# Side-chain replacements in a nanobody against a HEPN domain protein

The target was a bacterial HEPN domain-containing protein.

Target sequence: MDIQKVKNYWLEEAEDDLRVMYHLFESRDYSYALFFGHLTAEKILKALYVVRNKEHAPYSHNLERVAVLSGIELTDDMSSQLEKISRYNIESRYPDDMREFRKLCTEEFTQNEISQIEEIFKWVRSMLI

Starting nanobody, numbered sequentially rather than by an antibody scheme: QVQLVESGGGLVRPGGSLRLSCAASGSIDSIFALGWYRQAPGKQRELVARIIIADYLQYADSVKGRFTISRDNAKNAVYLQMNSLKPEDTAVYYCNAELYSYPPKNYWGQGTQVTVSS

Folding the sequences together gives this model.
Amino acid sequence: MDIQKVKNYWLEEAEDDLRVMYHLFESRDYSYALFFGHLTAEKILKALYVVRNKEHAPYSHNLERVAVLSGIELTDDMSSQLEKISRYNIESRYPDDMREFRKLCTEEFTQNEISQIEEIFKWVRSMLI
Amino acid sequence: QVQLVESGGGLVRPGGSLRLSCAASGSIDSIFALGWYRQAPGKQRELVARIIIADYLQYADSVKGRFTISRDNAKNAVYLQMNSLKPEDTAVYYCNAELYSYPPKNYWGQGTQVTVSS
């Protein structure tokens, strides 16, 4: 397995999803913006996993678990943020839950969550440099 | 360590144009976003325009259609073309580099004055 090639795949995918997150926010598609924010966080953590463990990333969508498996010592605050962002995976939501989630995703709420996703992205990316 | 060197400010009449330049040096591979903020007297510093990774451009609503941010990757420079300047654009303009880091780190230039006056 070419570790750098697999790492770059996940990193480039994460960067692409980050770009999509920004475009969806500008279009006022707030819940979908946070869904892509979740994807970018998942993919950047998988890039770190590959570098740290020298094997393909697990098929997990649990951000906290992937972070721990990548050798990150999580504070309670970071663990809570990753758990929260994991819940933005809208593919697993029932229609009633999606309706409630969309109501939660105001412009202000979504902007604040995007800022937290950016912090996670910048943080994990710094471990890849 | 990132160093930012700004130029291009000055005095201009309403409706005029200026072009700001910012050259980045040092640990440039660690830059997440590069761009411009401004601070008018008695106001908080606010985003004007910045370029984020993958060439995503962000603009303040007050400058859309009038200002254009661009970059020269070979020179590690970012430019702000400011057209149709208004008195409300009068401020100190700061180049900013935001890094991949936790907690977030920012580097700032010393600022360049832009004055739009009759």

All structures and binding outcomes here were predicted by computation, and none was tested by experiment.

## Trial 1: I53H/E98Y

The I53H/E98Y variant was predicted to bind far more weakly than the parent, meaning the best design so far, here the starting nanobody. In the binder's CDR2 loop, Ile53 had rested against target Glu15, Leu18 and Phe121, while Glu98 in CDR3 formed a salt bridge with target Lys122. The variant could not be placed reliably on the target. A polar ring at 53 or the missing charge at 98 could have been responsible.

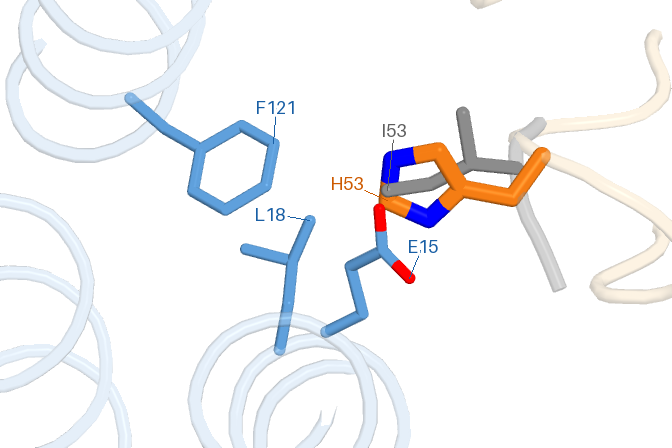
I53H laid onto the parent's pose, with the old side chain gray, the new one orange, and target Glu15, Leu18 and Phe121 blue. Throughout, dashed lines are the polar contacts of just the one model drawn; the text follows the consensus of the predictions, so the two can differ.

## Trial 2: I52F/Y100G

For I52F/Y100G, the result was a large loss in predicted binding relative to the parent. Binder Ile52 had touched target Tyr22, and binder Tyr100 had lain across target Phe121, Lys122, Arg125, Ser126 and Ile129. No dependable complex emerged. Glycine removed that broad aromatic surface and phenylalanine added bulk at 52, so either could have done harm.

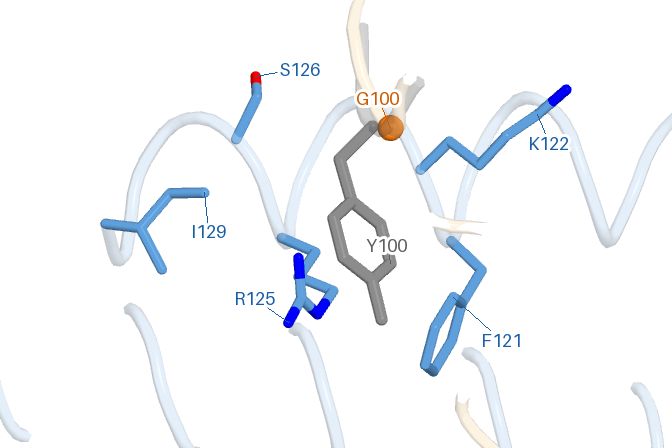
Y100G beside target Phe121, Lys122, Arg125, Ser126 and Ile129.

## Trial 3: Y56H/S101N

For modelled binding, Y56H/S101N was highly detrimental. In the parent, Tyr56 had packed against target Tyr22 and His23, and Ser101 had shared a backbone-to-backbone hydrogen bond with target Lys122. The variant's position was uncertain. Histidine may have covered the target's rings less well, although asparagine could also have disturbed CDR3.

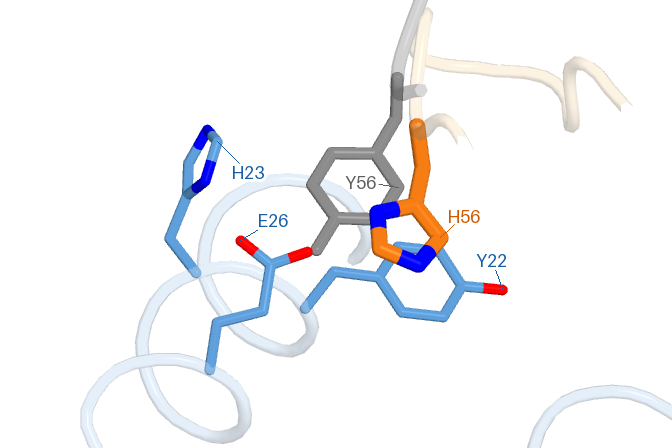
Y56H with target Tyr22, His23 and Glu26.

## Trial 4: F32A/Y56L

The F32A/Y56L variant had far weaker computed binding than the parent. Binder Phe32, in CDR1, had leaned on target Phe121 and Lys122, and binder Tyr56 on target Tyr22 and His23. No trustworthy pose was found, plausibly because smaller aliphatic side chains could not fill the space left by the rings.

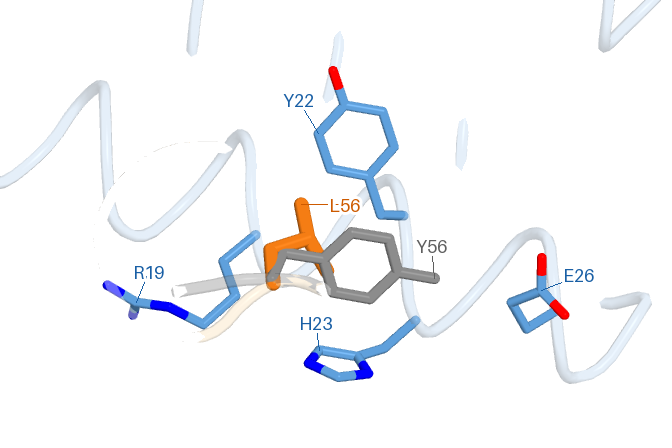
Y56L laid onto the parent's pose, near target Arg19, Tyr22, His23 and Glu26.

## Trial 5: I53L/Y100A

With I53L/Y100A, the prediction was a large loss relative to the parent. Binder Ile53 had met target Glu15, Leu18 and Phe121, and binder Tyr100 had stretched along the target helix bearing Lys122 and Arg125. The variant gave no reliable structure. Since leucine preserved size and hydrophobicity, losing the tyrosine ring seemed the likelier cause.

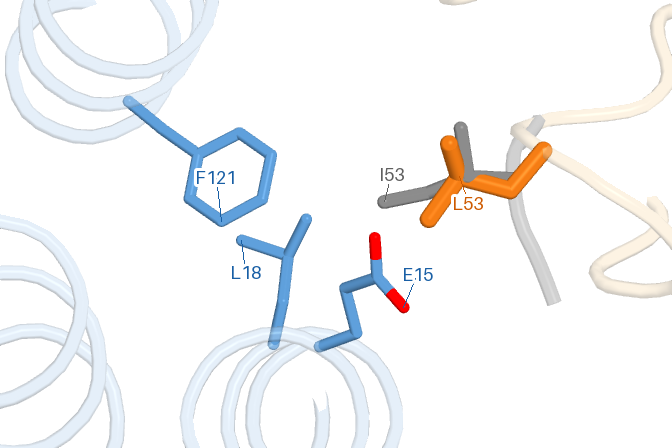
I53L laid onto the parent's pose, beside target Glu15, Leu18 and Phe121.

## Trial 6: R50Y/I52Y

R50Y/I52Y was very harmful to predicted binding. In the parent's CDR2, Arg50 had only grazed target Glu118, while Ile52 sat against target Tyr22. The variant could not be positioned with confidence. Two tyrosines may have crowded this region, and the binder also gave up a positive charge near an acidic target residue.

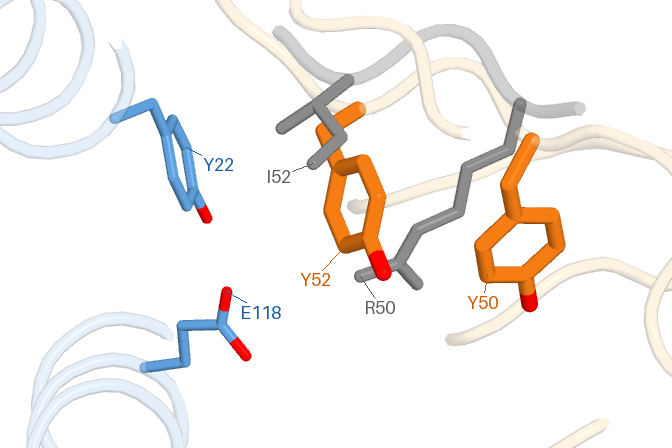
R50Y and I52Y with target Tyr22 and Glu118.

## Trial 7: F32Y/S101R

Binding of the F32Y/S101R variant was expected to be far weaker than the parent's. Binder Phe32 had contacted target Phe121 and Lys122, and binder Ser101 had hydrogen-bonded to that lysine's backbone. With no credible pose, the cause stayed open. A hydroxyl is costly to bury without a partner, and arginine might have been repelled by target Lys122 and Arg125.

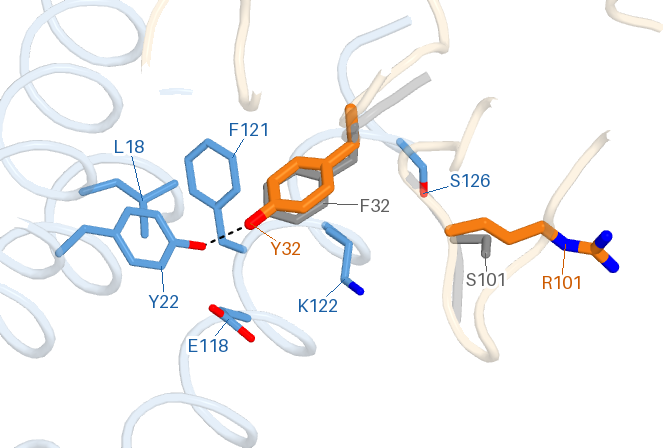
F32Y and S101R with target Leu18, Tyr22, Glu118, Phe121, Lys122 and Ser126.

## Trial 8: F32E/Y102F

For F32E/Y102F, modelled binding fell far below the parent's. Binder Phe32 had rested on target Phe121 and Lys122, and binder Tyr102, in CDR3, on target Trp123. No convincing complex was obtained. Position 102 kept its ring, so a charge at the hydrophobic contact of position 32 was the more probable problem.

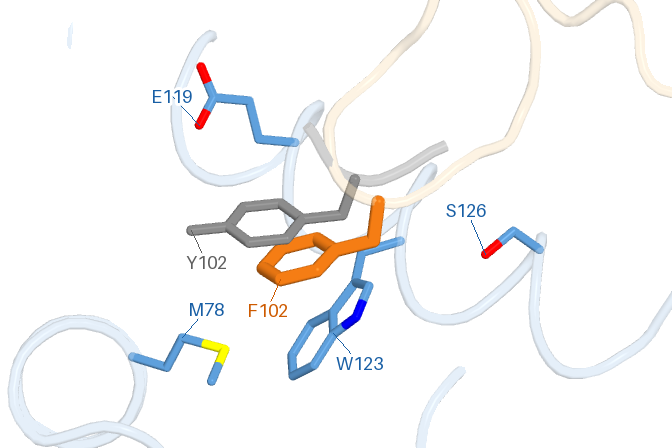
Y102F laid onto the parent's pose, near target Met78, Glu119, Trp123 and Ser126.

## Trial 9: E98D/P104Y

For predicted binding, E98D/P104Y was highly beneficial, and this variant became the parent. In the binder's CDR3, the shorter Asp98 kept both the packing and the salt bridge with target Lys122. Binder Tyr104 merely brushed target Glu119 and Lys122, whereas proline had packed against Glu119.

The gains appeared elsewhere. Binder Phe32 reached target Leu18, binder Arg50 formed a salt bridge with target Glu118, and binder Ile53 met target Arg19. A shorter acid may have let the nanobody settle more snugly, but this trial did not separate the two replacements.

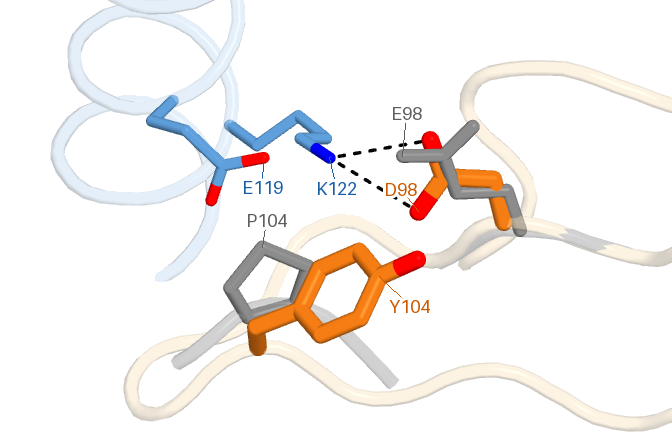
E98D and P104Y with target Glu119 and Lys122.

## Trial 10: I52L/Y104G

The I52L/Y104G variant was predicted to bind more weakly than the new parent. Binder Leu52 still lay against target Tyr22, and binder Gly104 lightly touched target Glu119. However, target Arg19 lost its packing with binder Ile53 and its salt bridge with binder Asp55. Different branching at 52 may have shifted CDR2, or glycine may have loosened CDR3.

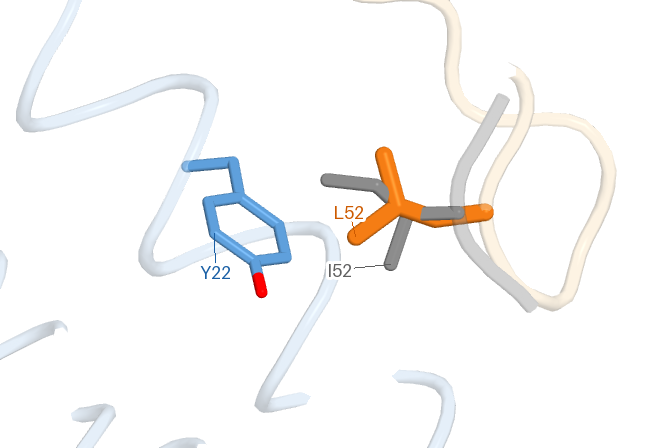
I52L beside target Tyr22.

## Trial 11: Y100G/S101I

For Y100G/S101I, the computed result was a large loss against the parent. Binder Tyr100 had covered target Phe121, Lys122, Arg125 and Ser126, but glycine only skimmed Lys122 and Ser126. Binder Ser101 had lightly touched target Lys122, Trp123 and Ser126, and isoleucine grazed only the last.

Hydrogen bonds appeared from the backbone of binder Ser30 to target Arg125, and from binder Tyr56 to the backbone of target Tyr22. These apparently could not offset the missing ring and the other losses, as binder Ile53 and Asp55 released target Arg19 and Tyr56 lost its hydrogen bond to target Glu26.

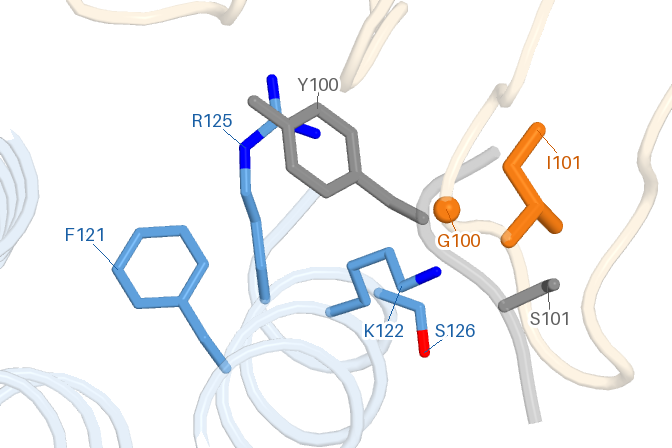
Y100G and S101I with target Phe121, Lys122, Arg125 and Ser126.

## Trial 12: Y100L/Y102R

Y100L/Y102R was strongly detrimental to modelled binding. Binder Leu100 held on to target Lys122 and Arg125 but no longer packed against Phe121 or Ser126. Binder Arg102 made only glancing contact with target Trp123 and Ser126, where tyrosine had rested on the tryptophan. Binder Tyr104 picked up Trp123, seemingly too little to make up for two lost rings.

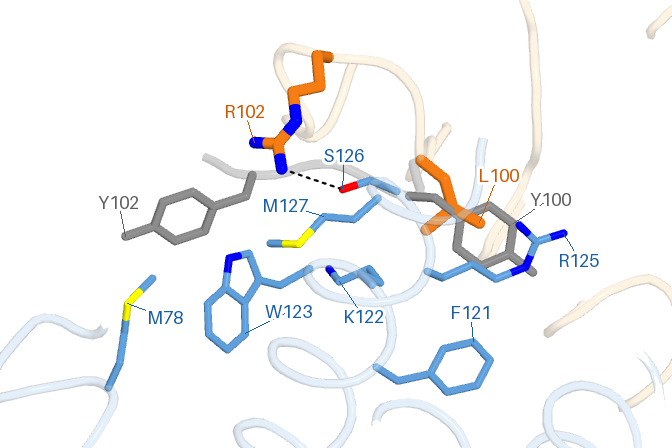
Y100L and Y102R with target Met78, Phe121, Lys122, Trp123, Arg125, Ser126 and Met127.

## Trial 13: I52A/D55E

The I52A/D55E variant had far weaker predicted binding than the parent. Binder Ile52 had packed against target Tyr22, and binder Asp55, also in CDR2, had paired with target Arg19. Neither new residue made a stable contact. Binder Ala54 gained Arg19, but binder Phe32 lost target Leu18, and binder Ile53 lost target Glu15 and Arg19. Alanine was probably too short, and keeping the charge at 55 did not preserve the bridge.

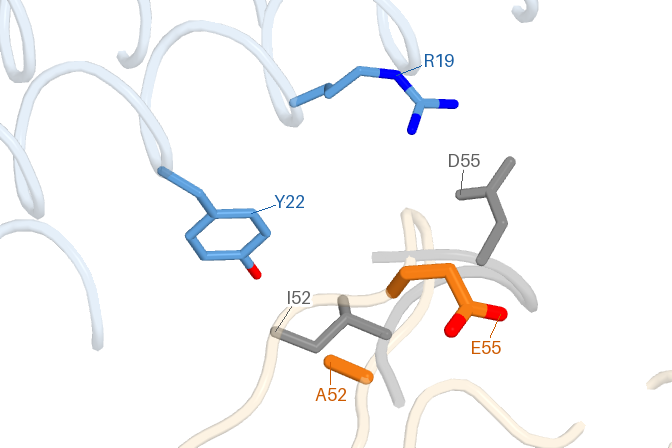
I52A and D55E with target Arg19 and Tyr22.

## Trial 14: R50N/I52Y

With R50N/I52Y, expected binding dropped far below the parent's. Binder Arg50 had formed a salt bridge with target Glu118, and binder Ile52 had contacted target Tyr22. As in trial 6, no reliable pose emerged. Both trials combined a lost charge at 50 with a bulky ring at 52, so the effects could not be separated.

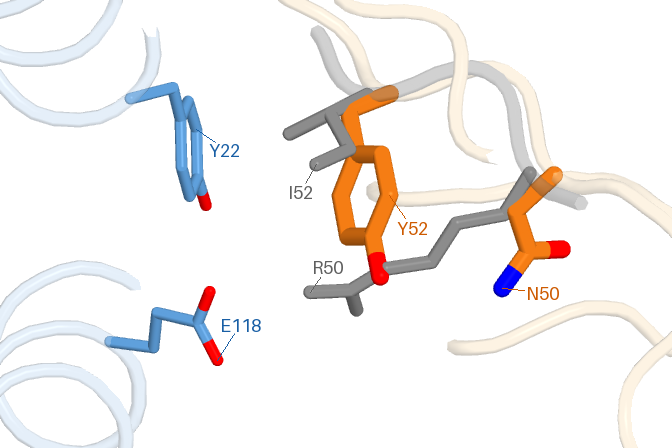
R50N and I52Y with target Tyr22 and Glu118.

## Trial 15: I52L/D55Y

For computed binding, I52L/D55Y was very damaging. Binder Leu52 kept its contact with target Tyr22, but Tyr55 found no lasting partner in place of the salt bridge to target Arg19. Binder Ile53 also lost Arg19, while binder Tyr104 gained packing against target Lys122. The drop exceeded that of trial 10, which shared I52L, suggesting that Asp55 mattered, although both variants lost its bridge.

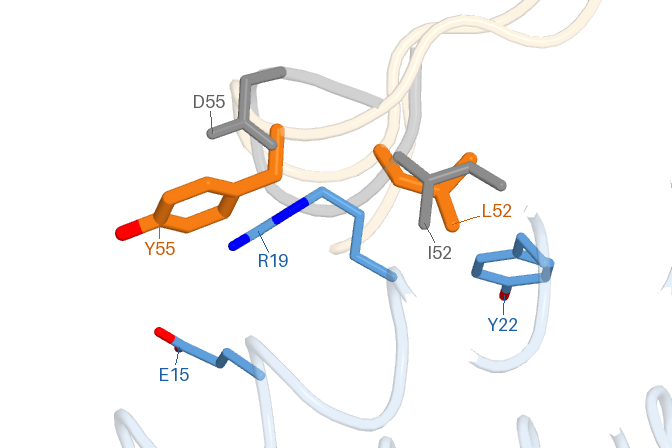
I52L and D55Y with target Glu15, Arg19 and Tyr22.

## Trial 16: I53L/Y104P

The I53L/Y104P variant was predicted to bind more strongly than the parent, and both replacements were kept. Binder Leu53 retained target Glu15, Leu18 and Arg19 and also reached Phe121. The restored binder Pro104 packed against target Glu119, which tyrosine had only brushed. Leucine's shape, proline's rigidity or both may have helped. In hindsight, this pointed to Y100A as the trouble in trial 5, though the parent had changed since then.

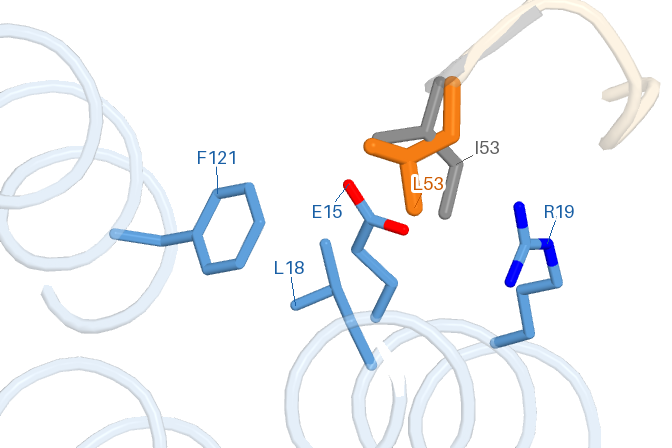
I53L with target Glu15, Leu18, Arg19 and Phe121.

## The final design and what the target favored

The best design came from trial 16. It carried I53L/E98D relative to the starting nanobody and was predicted to bind far better, with a confidently modelled interface.

Final sequence: QVQLVESGGGLVRPGGSLRLSCAASGSIDSIFALGWYRQAPGKQRELVARIILADYLQYADSVKGRFTISRDNAKNAVYLQMNSLKPEDTAVYYCNADLYSYPPKNYWGQGTQVTVSS

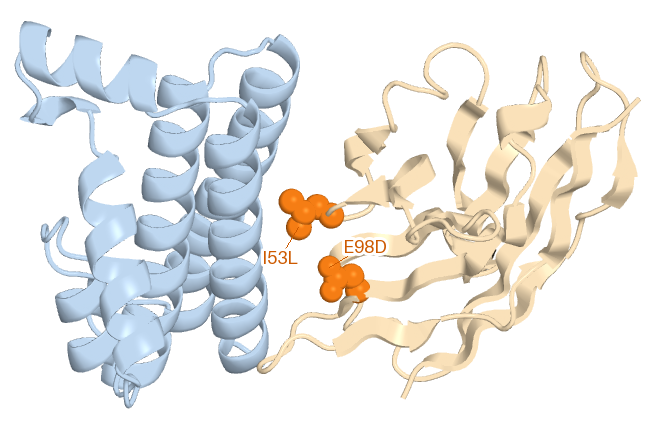
The final complex, with the target pale blue, the binder pale orange and the side chains changed by I53L/E98D as orange spheres.

Along the target helix running through Glu118 to Ser126, the predictions favored aromatic packing flanked by complementary charges. Binder Phe32 and Tyr100 both covered target Phe121 and Lys122, binder Tyr102 met target Met78 and Trp123, and binder Pro104 rested on target Glu119. The small binder Ser101 hydrogen-bonded backbone to backbone with Lys122. Salt bridges joined binder Arg50 to target Glu118 and binder Asp98 to target Lys122, despite the aspartate lying near the like charge of Glu118.

Along the target helix from Glu15 to Glu26, the predictions favored medium-sized hydrophobic side chains, with binder Ile52 on target Tyr22 and binder Leu53 spanning target Leu18 and, on the other helix, Phe121. They also favored a short acid, binder Asp55, opposite target Arg19, and a ring able to hydrogen-bond, binder Tyr56, beside target His23 and Glu26.

Because replacements came in pairs, the preference at any single position remained an inference. Overall, the predictions argued against removing the binder's rings at 32, 56, 100 or 102, making 32 or 53 more polar, enlarging 101, reshaping 52, or giving up the charges at 50, 55 and 98.